# Design review: a nanobody against a hydrogenase maturation protease

The target, a hydrogenase maturation protease from Gammaproteobacteria (possibly one domain of it): MKRVVIGIGSPLGADQAGWRVVEQLQQLQQLQQHHSIRDLDYLQLDRPGVALLQQMRGYQQVILVDAVLLGREEMEPVVLERSDLLQQSPSHFSTHATGIAETIALGVVLDELPQQLSLVGVPLFSVDAEFSTEAIQKAVNAVLNLLGMM

The starting nanobody (VHH): QVQLVESGGGSVQAGGSLRLSCAASGYTEGDPLIGWFRQAPGKEREGVAALGVDDGKGYYADSVKGRFTVSLDNAKNTVYLQMNSLKPEDTALYYCAAIAVRGSGVQTLSLYFYWGQGTQVTVSA

A model of the two together, with the target as the first chain:
């Protein structure tokens, strides 16, 4: 099963949270060096827009990691799976404005979404907030759980 | 209230062309992704083409690439599907759909699906 964890972000401060989660995962894999994760890739993308759909092609499991603006103090990540992301009406989901919603909509039109698709949202209080080490660690744990490694 | 009005369907012989229109109105939250779907008798509804909001480019299912073109007329707020080199297997009820992909501010994105009533395309051998 070919799998990828995609950190989505930008160079703007706390908007790097998705990239930090991917960096922590790669660091953990390096320290464990005895785990053969031959079918697991890690990507960091800078505001990819609809190009994200092309990056997901060929993977059976895709885990997107992005900052999510909640307007409150929160350390627990938002975890949405394929069924949560594909609910049409009356459904709502919340994500940082990165083009994920358009990518999902386009993937629906073209029938090109991966078989397993998840979003792990790293919570931010506000656009100017710093992301916490605890929030990053909890998001790392959520990704590991989705990968079946916890 | 979101409204989608499709037109341009009809009957044509194989090798012919048709142009479908989708006039969209009533959006209160951002610009939607406009896509075309089709459903042949006894088959599941399938996506055909979409117009990307951010890049303005057309995206196509493999079965129609090179034959179909999606475009936008901003002045009329209308998305077109130009269908060339039509084949009998293109016979279907064609739907326009709007998928609202924009949220309010930086805090939420809302995903809403709206469907037109469909326009029939029949391609005879």
């Amino acid at each position: 099963m070919k799998r990828v964890v995609i950190g989505i972000g930008s160079p703007l401060g706390a908007d790097q949270a998705g990239w930090r989660v991917v960096e922590q995962l790669q660091q953990l894999q390096q320290l464990q060096q005895h785990h053969s994760i031959r079918d697991l890739d890690y990507l960091q993308l800078d505001r990819p827009g609809v190009a994200l759909l092309q990056q997901m092609r060929g993977y059976q499991q895709v885990i997107l990691v992005d900052a999510v603006l909640l307007g409150r103090e929160e350390m627990e990540p938002v975890v949405l799976e394929r069924s949560d992301l594909l609910q049409q009406s009356p459904s709502h989901f919340s994500t940082h404005a990165t083009g994920i919603a358009e990518t999902i909509a386009l993937g629906v039109v073209l029938d090109e979404l991966p078989q397993q698709l998840s979003l792990v949202g790293v919570p931010l209080f506000s656009v100017d907030a710093e992301f916490s080490t605890e929030a990053i660690q909890k998001a790392v744990n959520a990704v590991l759980n989705l990968l079946g490694m916890m | 209230q979101v409204q989608l009005v499709e037109s341009g369907g009809g009957s044509v012989q194989a090798g012919g062309s048709l142009r479908l229109s989708c006039a969209a109105s009533g959006y209160t939250e951002g610009d939607p992704l406009i896509g075309w779907f089709r459903q042949a008798p006894g088959k599941e509804r399938e996506g055909v083409a979409a117009l990307g909001v951010d890049d303005g480019k057309g995206y196509y299912a493999d079965s129609v690439k090179g034959r179909f073109t999606v475009s936008l007329d901003n002045a009329k707020n209308t998305v077109y599907l130009q269908m060339n080199s039509l084949k009998p297997e293109d016979t279907a009820l064609y739907y326009c759909a709007a998928i609202a992909v924009r949220g309010s501010g930086v805090q939420t994105l809302s995903l809403y699906f709206y469907w037109g009533q469909g326009t029939q395309v029949t391609v005879s051998a």

The site centered on a target helix carrying A101, E102, A105, L106 and V109, with L69, Q88 and S94 nearby. All three CDRs and framework residue F37 met the helix, and CDR3 also reached those neighboring residues.

All structures and binding effects described here were computed, and none was tested by experiment. Numbering is sequential along each chain, with no antibody numbering scheme. Every edit was made in the binder, on the best design so far, called the baseline.

## 1. F113Q

F113 in CDR3 rested against target Q88. There was reason to expect that glutamine made binding weaker. The variant had no reliable pose, so any explanation is tentative, but a flexible amide may have replaced the ring's broad surface poorly.

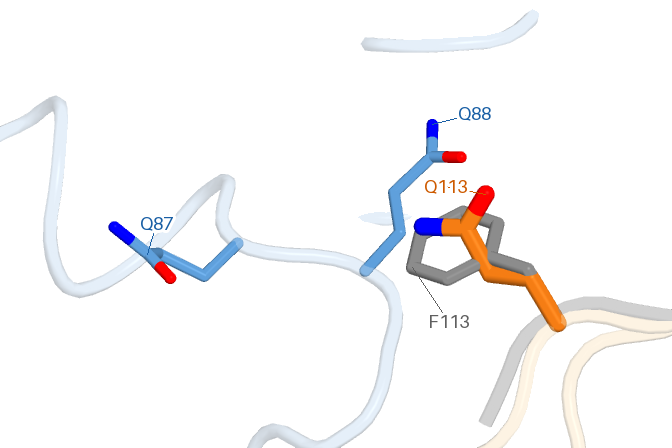
F113Q laid onto the baseline pose near target Q87 and Q88, with the old side chain gray, the new one orange and target residues blue. Only one of the repeated predictions is pictured each time, with dashes for its possible hydrogen bonds; a bond that most other predictions lack is treated as absent in the text.

## 2. L33V and Y59L

L33 in CDR1 lay against target E102 and A105, and Y59 in CDR2 against target L106. This variant was predicted to be a weaker binder than the baseline. Its placement was uncertain. Both edits shrank side chains facing the helix and may have left gaps.

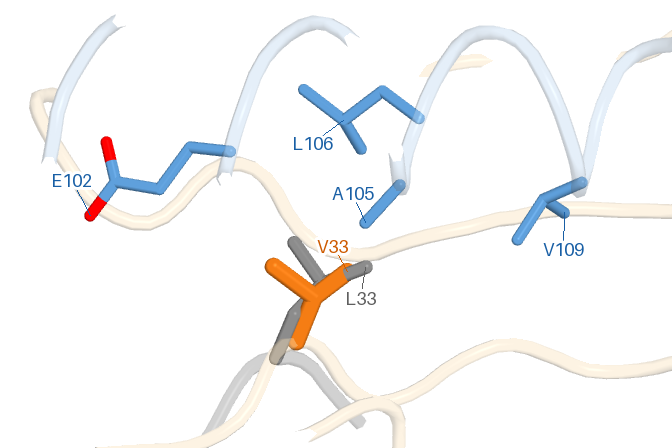
L33V beside target E102, A105, L106 and V109.

## 3. S110T

S110 in CDR3 had no consistent target contact. With threonine, the binder was expected to bind about as avidly as the baseline. T110 also stayed clear, so its extra methyl apparently found nothing to cover. Binder Y59 picked up target V50, but the edit was not kept.

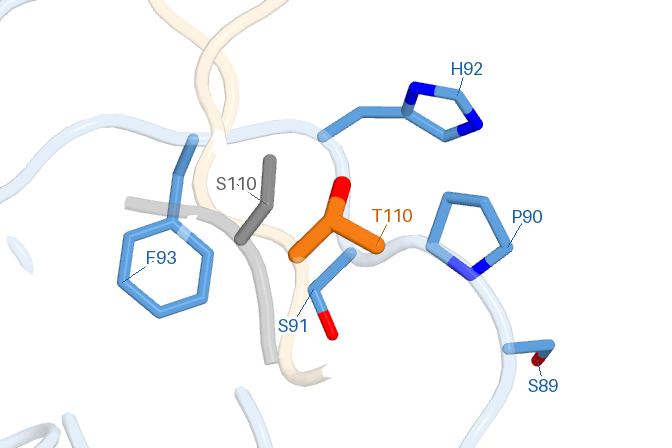
S110T near the target loop from S89 to F93.

## 4. A50D and S110R

A50 in CDR2 touched target V109, while binder S110 had no steady partner. For this variant, modeled binding deteriorated. No dependable pose emerged. Burying aspartate against valine was a plausible cost, although the arginine could also have contributed.

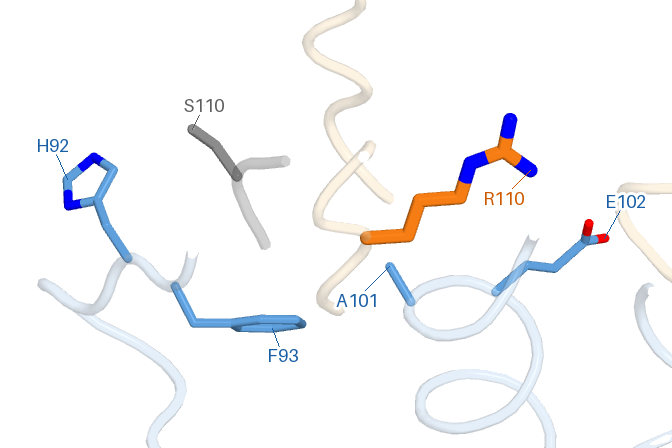
S110R laid onto the baseline pose near target H92, F93, A101 and E102.

## 5. L109F

L109 in CDR3 only grazed target F93, S94, A97 and A101. There was reason to expect that phenylalanine left binding about unchanged. The ring settled against target F93 and A101, but the pose shifted, perhaps offsetting the closer packing. The baseline stood.

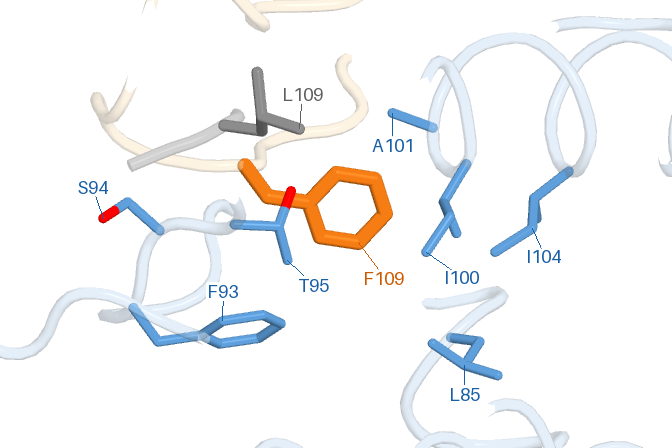
L109F among target L85, F93, I100, A101 and I104.

## 6. G52I

G52 in CDR2 skimmed target E102. The isoleucine variant was predicted to be a stronger binder and became the baseline. I52 reached target V50, while binder V53 lost its packing and backbone hydrogen bond with E102. The new nonpolar contact appeared to outweigh those losses.

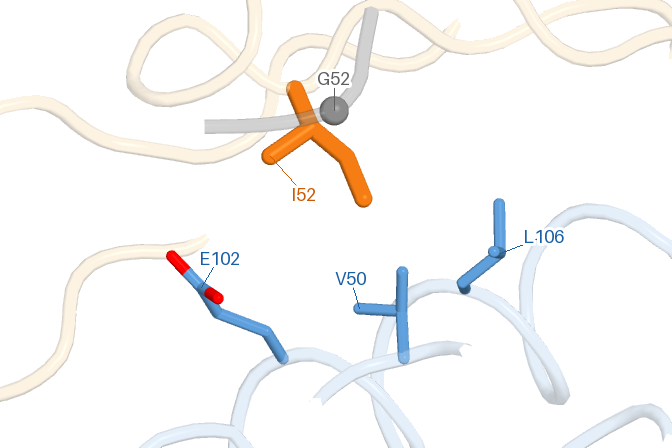
G52I with target V50, E102 and L106.

## 7. T108D

T108 in CDR3 brushed target S91, F93 and S94. With aspartate, the binder was expected to bind about as avidly as the baseline. D108 leaned on target P90, which offered its charge no partner, possibly explaining the lack of gain. The edit was not retained.

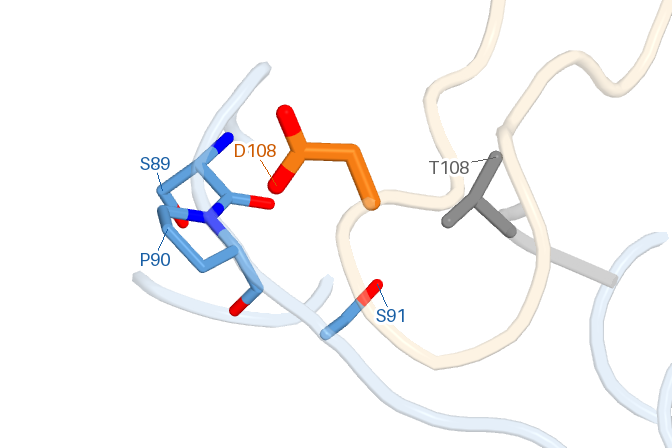
T108D near target S89, P90 and S91, with the baseline binder laid onto the new pose.

## 8. L33K

Binder L33 now sat against target A105 and L106. For the lysine variant, predicted binding deteriorated sharply. No trustworthy pose was found. As a lone edit, it suggested that this nonpolar face of the helix tolerated a charge badly, even with target E102 nearby.

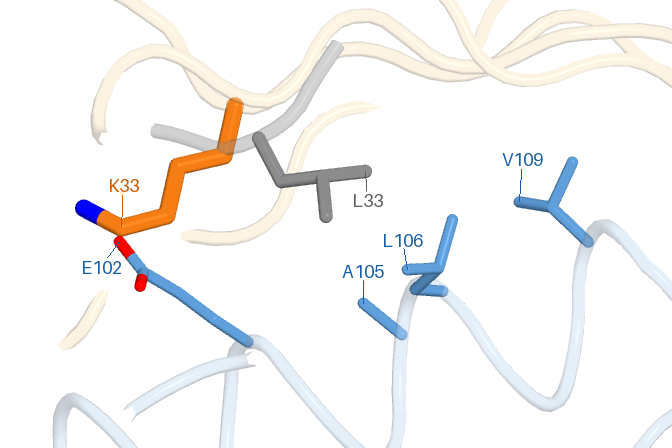
L33K beside target E102, A105, L106 and V109.

## 9. L33D and L109D

Binder L33 covered target A105 and L106. Binder L109 now lay on target F93 and A101 and shared a backbone hydrogen bond with target S91. There was reason to expect that the two aspartates made binding far weaker. The variant could not be placed reliably. Both edits put charge at nonpolar contacts, a likely penalty that could not be apportioned between them.

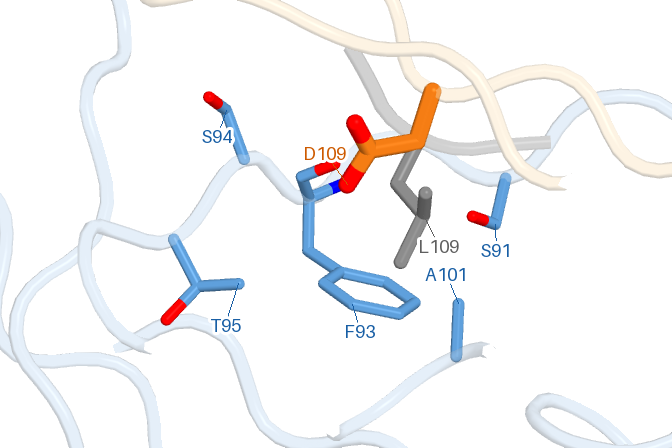
L109D laid onto the baseline pose near target S91, F93 and A101.

## 10. S104D, V106Y, T108G and L109W

In CDR3, S104 had no steady partner, V106 and T108 grazed the target around L69 and S91 respectively, and L109 lay on target F93 and A101. The variant was predicted to be a stronger binder, and all four edits entered the baseline.

W109 extended that packing to target L85 and I104, and its backbone bonded to target S89. Y106 met target L69, and binder Y59 reached target V50. D104 stayed clear, and G108 touched only lightly. The larger aromatics probably covered more nonpolar surface, but no edit was isolated.

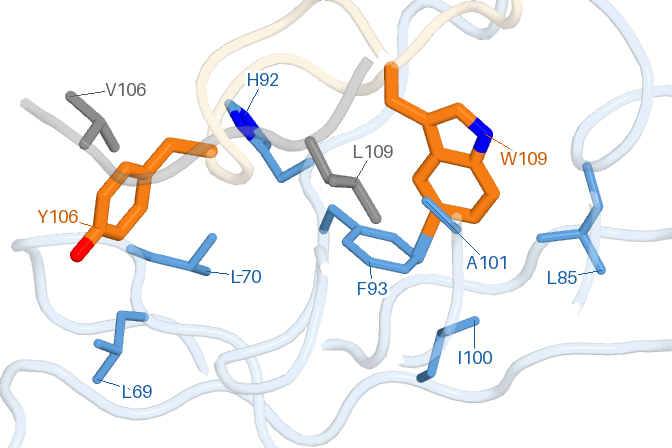
L109W and V106Y with target L69, L70, L85, F93, I100 and A101.

## 11. I99L and Y106W

In CDR3, I99 touched target A105 and Y106 touched target L69. The edited binder was expected to bind less avidly than the baseline. L99 kept its contact, while W106 moved to target H96 and V127 and made a backbone hydrogen bond to target S94.

Binder P32 and A50 gained contacts, but Y59 lost target V50, L111 lost target A105, and W109 lost its bond to target S89. The rearrangement apparently cost more than it returned.

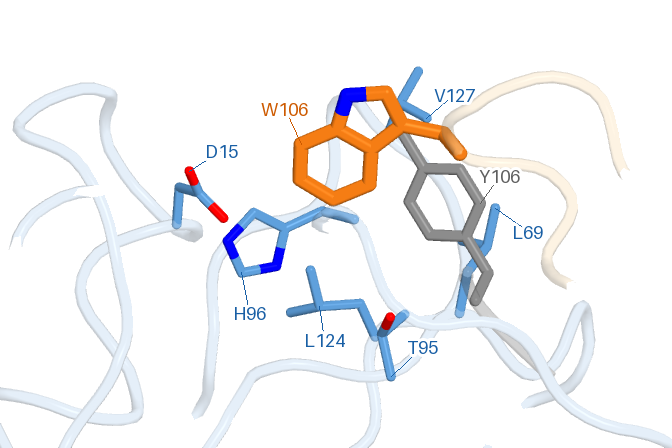
Y106W near target L69, H96 and V127, with the baseline binder laid onto the new pose.

## 12. L33S, Y59L, G108P and F113Y

Binder L33 covered target A105 and L106, Y59 met target V50 and L106, G108 skimmed the loop around target S91, and F113 now rested on target V108. For this variant, computed binding deteriorated greatly. No credible pose remained. Lost packing, a stiffer CDR3 and an added hydroxyl were all possible causes.

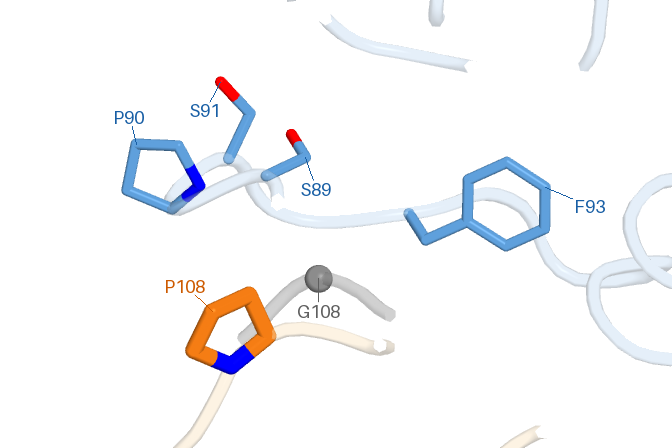
G108P laid onto the baseline pose near target S89, P90, S91 and F93.

## 13. Q107G and L111F

In CDR3, Q107 brushed target S89 through H92, and L111 touched target A105. There was reason to expect that the pair made binding neither stronger nor weaker. F111 spread over target A101, I104 and A105, binder W109 added target A97, and G107 made only glancing contact. Glycine's flexibility may have offset the extra packing. Neither edit was kept.

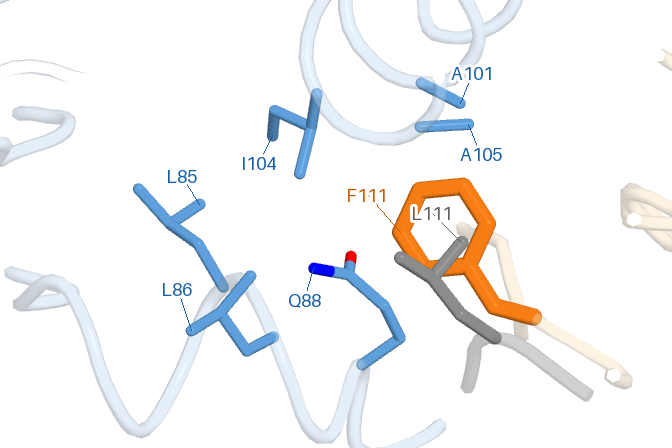
L111F among target L85, L86, A101, I104 and A105.

## 14. V101I and G103I

In CDR3, V101 met target A101, and G103 had no consistent contact. The variant was predicted to be a stronger binder and became the baseline. I101 reached target E102 as well, while I103 just touched target A97 and T98. Together they may have covered the start of the helix more fully.

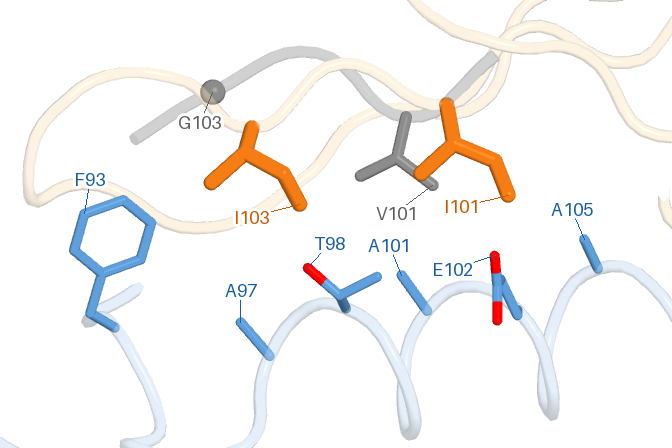
V101I and G103I with target F93, A97, T98, A101 and E102.

## 15. G35D and L111V

G35 in CDR1 grazed target V109, and binder L111 touched target A105. The edited binder was expected to bind far less avidly than the baseline. Its pose was unresolved. Aspartate may have crowded a nonpolar spot, and valine may have fallen short of the helix.

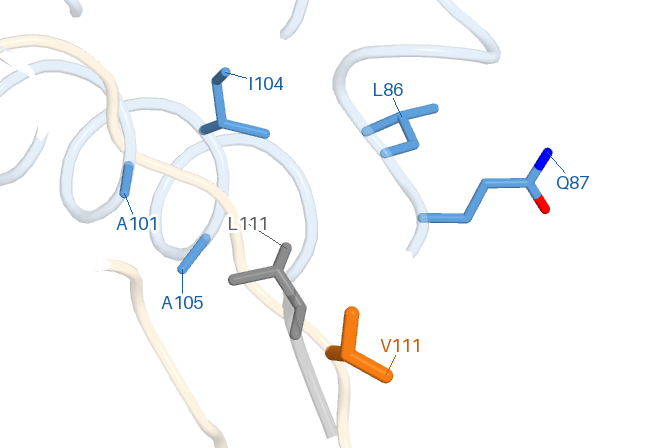
L111V laid onto the baseline pose near target L86, A101, I104 and A105.

## 16. I103L and W109L

Binder I103 lightly touched target A97 and T98. Binder W109 nestled among target L85, A97, I100, A101 and I104 and hydrogen-bonded to the L85 backbone. For this variant, predicted binding deteriorated.

L103 packed against target A97. L109 bonded through its backbone to target S89 but kept only A101 of the former packing partners. Losing the indole's surface and hydrogen bond was the likelier cause, though it was not tested alone.

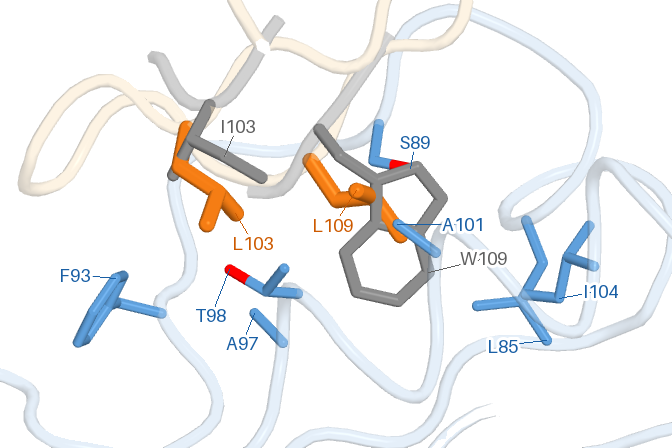
W109L and I103L with target L85, S89, A97, T98, A101 and I104.

## 17. Q107S and L111F

Binder Q107 now shared a backbone hydrogen bond with target S91, and L111 touched target A105. There was reason to expect that these edits made binding stronger, and both joined the baseline.

S107 kept the bond, and F111 again covered target A101, I104 and A105. Binder Y106 gained target L70, and binder D54 was no longer close to the like charge of target E102. Serine may have supported the loop better than glycine had in variant 13, but the baselines also differed, so neither edit earned sole credit.

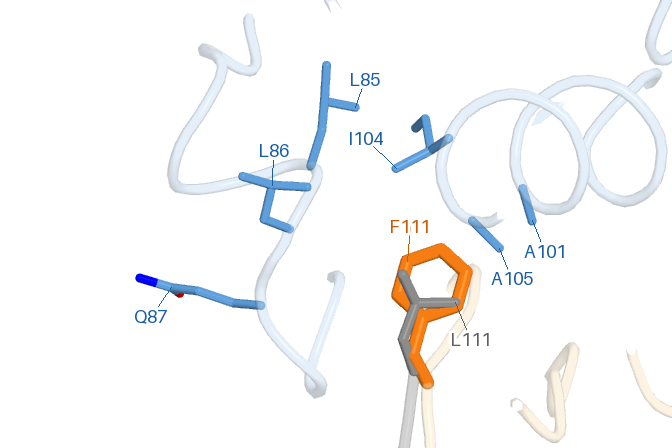
L111F among target L85, L86, Q87, A101, I104 and A105.

## 18. R102N

R102 in CDR3 had no steady target contact. The asparagine variant was predicted to be about as effective a binder as the baseline. N102 also stayed clear, suggesting that this side chain mattered little, although binder Y106 lost target L70. The edit was not kept.

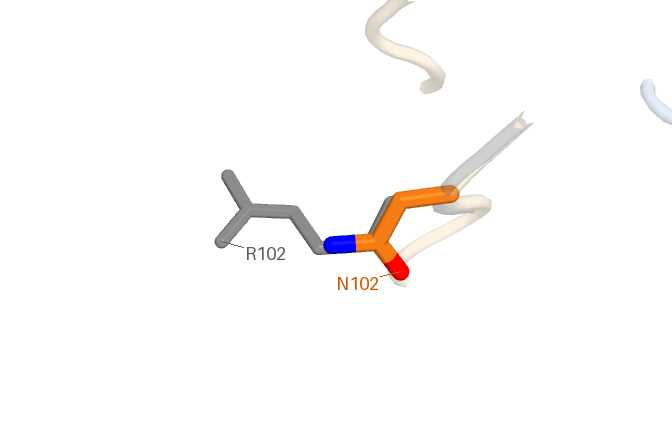
R102N, with no target residue close enough to be drawn.

## The final design and what the target favored

Variant 17 was best overall, carrying G52I, V101I, G103I, S104D, V106Y, Q107S, T108G, L109W and L111F. It was predicted to bind far better than the starting nanobody, with moderate confidence in the modeled interface.

Its sequence: QVQLVESGGGSVQAGGSLRLSCAASGYTEGDPLIGWFRQAPGKEREGVAALIVDDGKGYYADSVKGRFTVSLDNAKNTVYLQMNSLKPEDTALYYCAAIAIRIDGYSGWSFYFYWGQGTQVTVSA

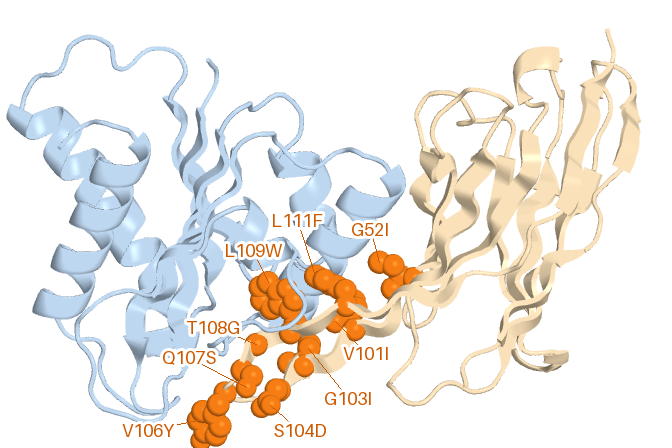
The final complex, with the target pale blue, the binder pale orange and side chains that differ from the start as orange spheres.

The predictions favored nonpolar coverage of the target helix from A97 to V109. Binder I101 and I103 covered its start, L33 covered A105 and L106, and F37 and F113 met V109 and V108. Binder I52 and Y59 extended the patch to target V50. Large aromatics suited the surface around target L85, A101 and I104, with tryptophan at binder position 109 and phenylalanine at 111, though each was adopted alongside other edits.

The target loop at S91 and H92 took backbone hydrogen bonds from binder Y106, S107 and G108, while Y106 also packed on target L70 and G71. Framework D62 formed a salt bridge with target R57, but like charges sat nearby and its value was never tested.

The predictions argued most directly against lysine at binder position 33 and glutamine at 113. Combined edits also cautioned against aspartate at 33, 35, 50 or 109, and against smaller side chains at 33, 59, 109 or 111. Single edits at the binder's periphery, R102N, T108D and S110T, made little predicted difference.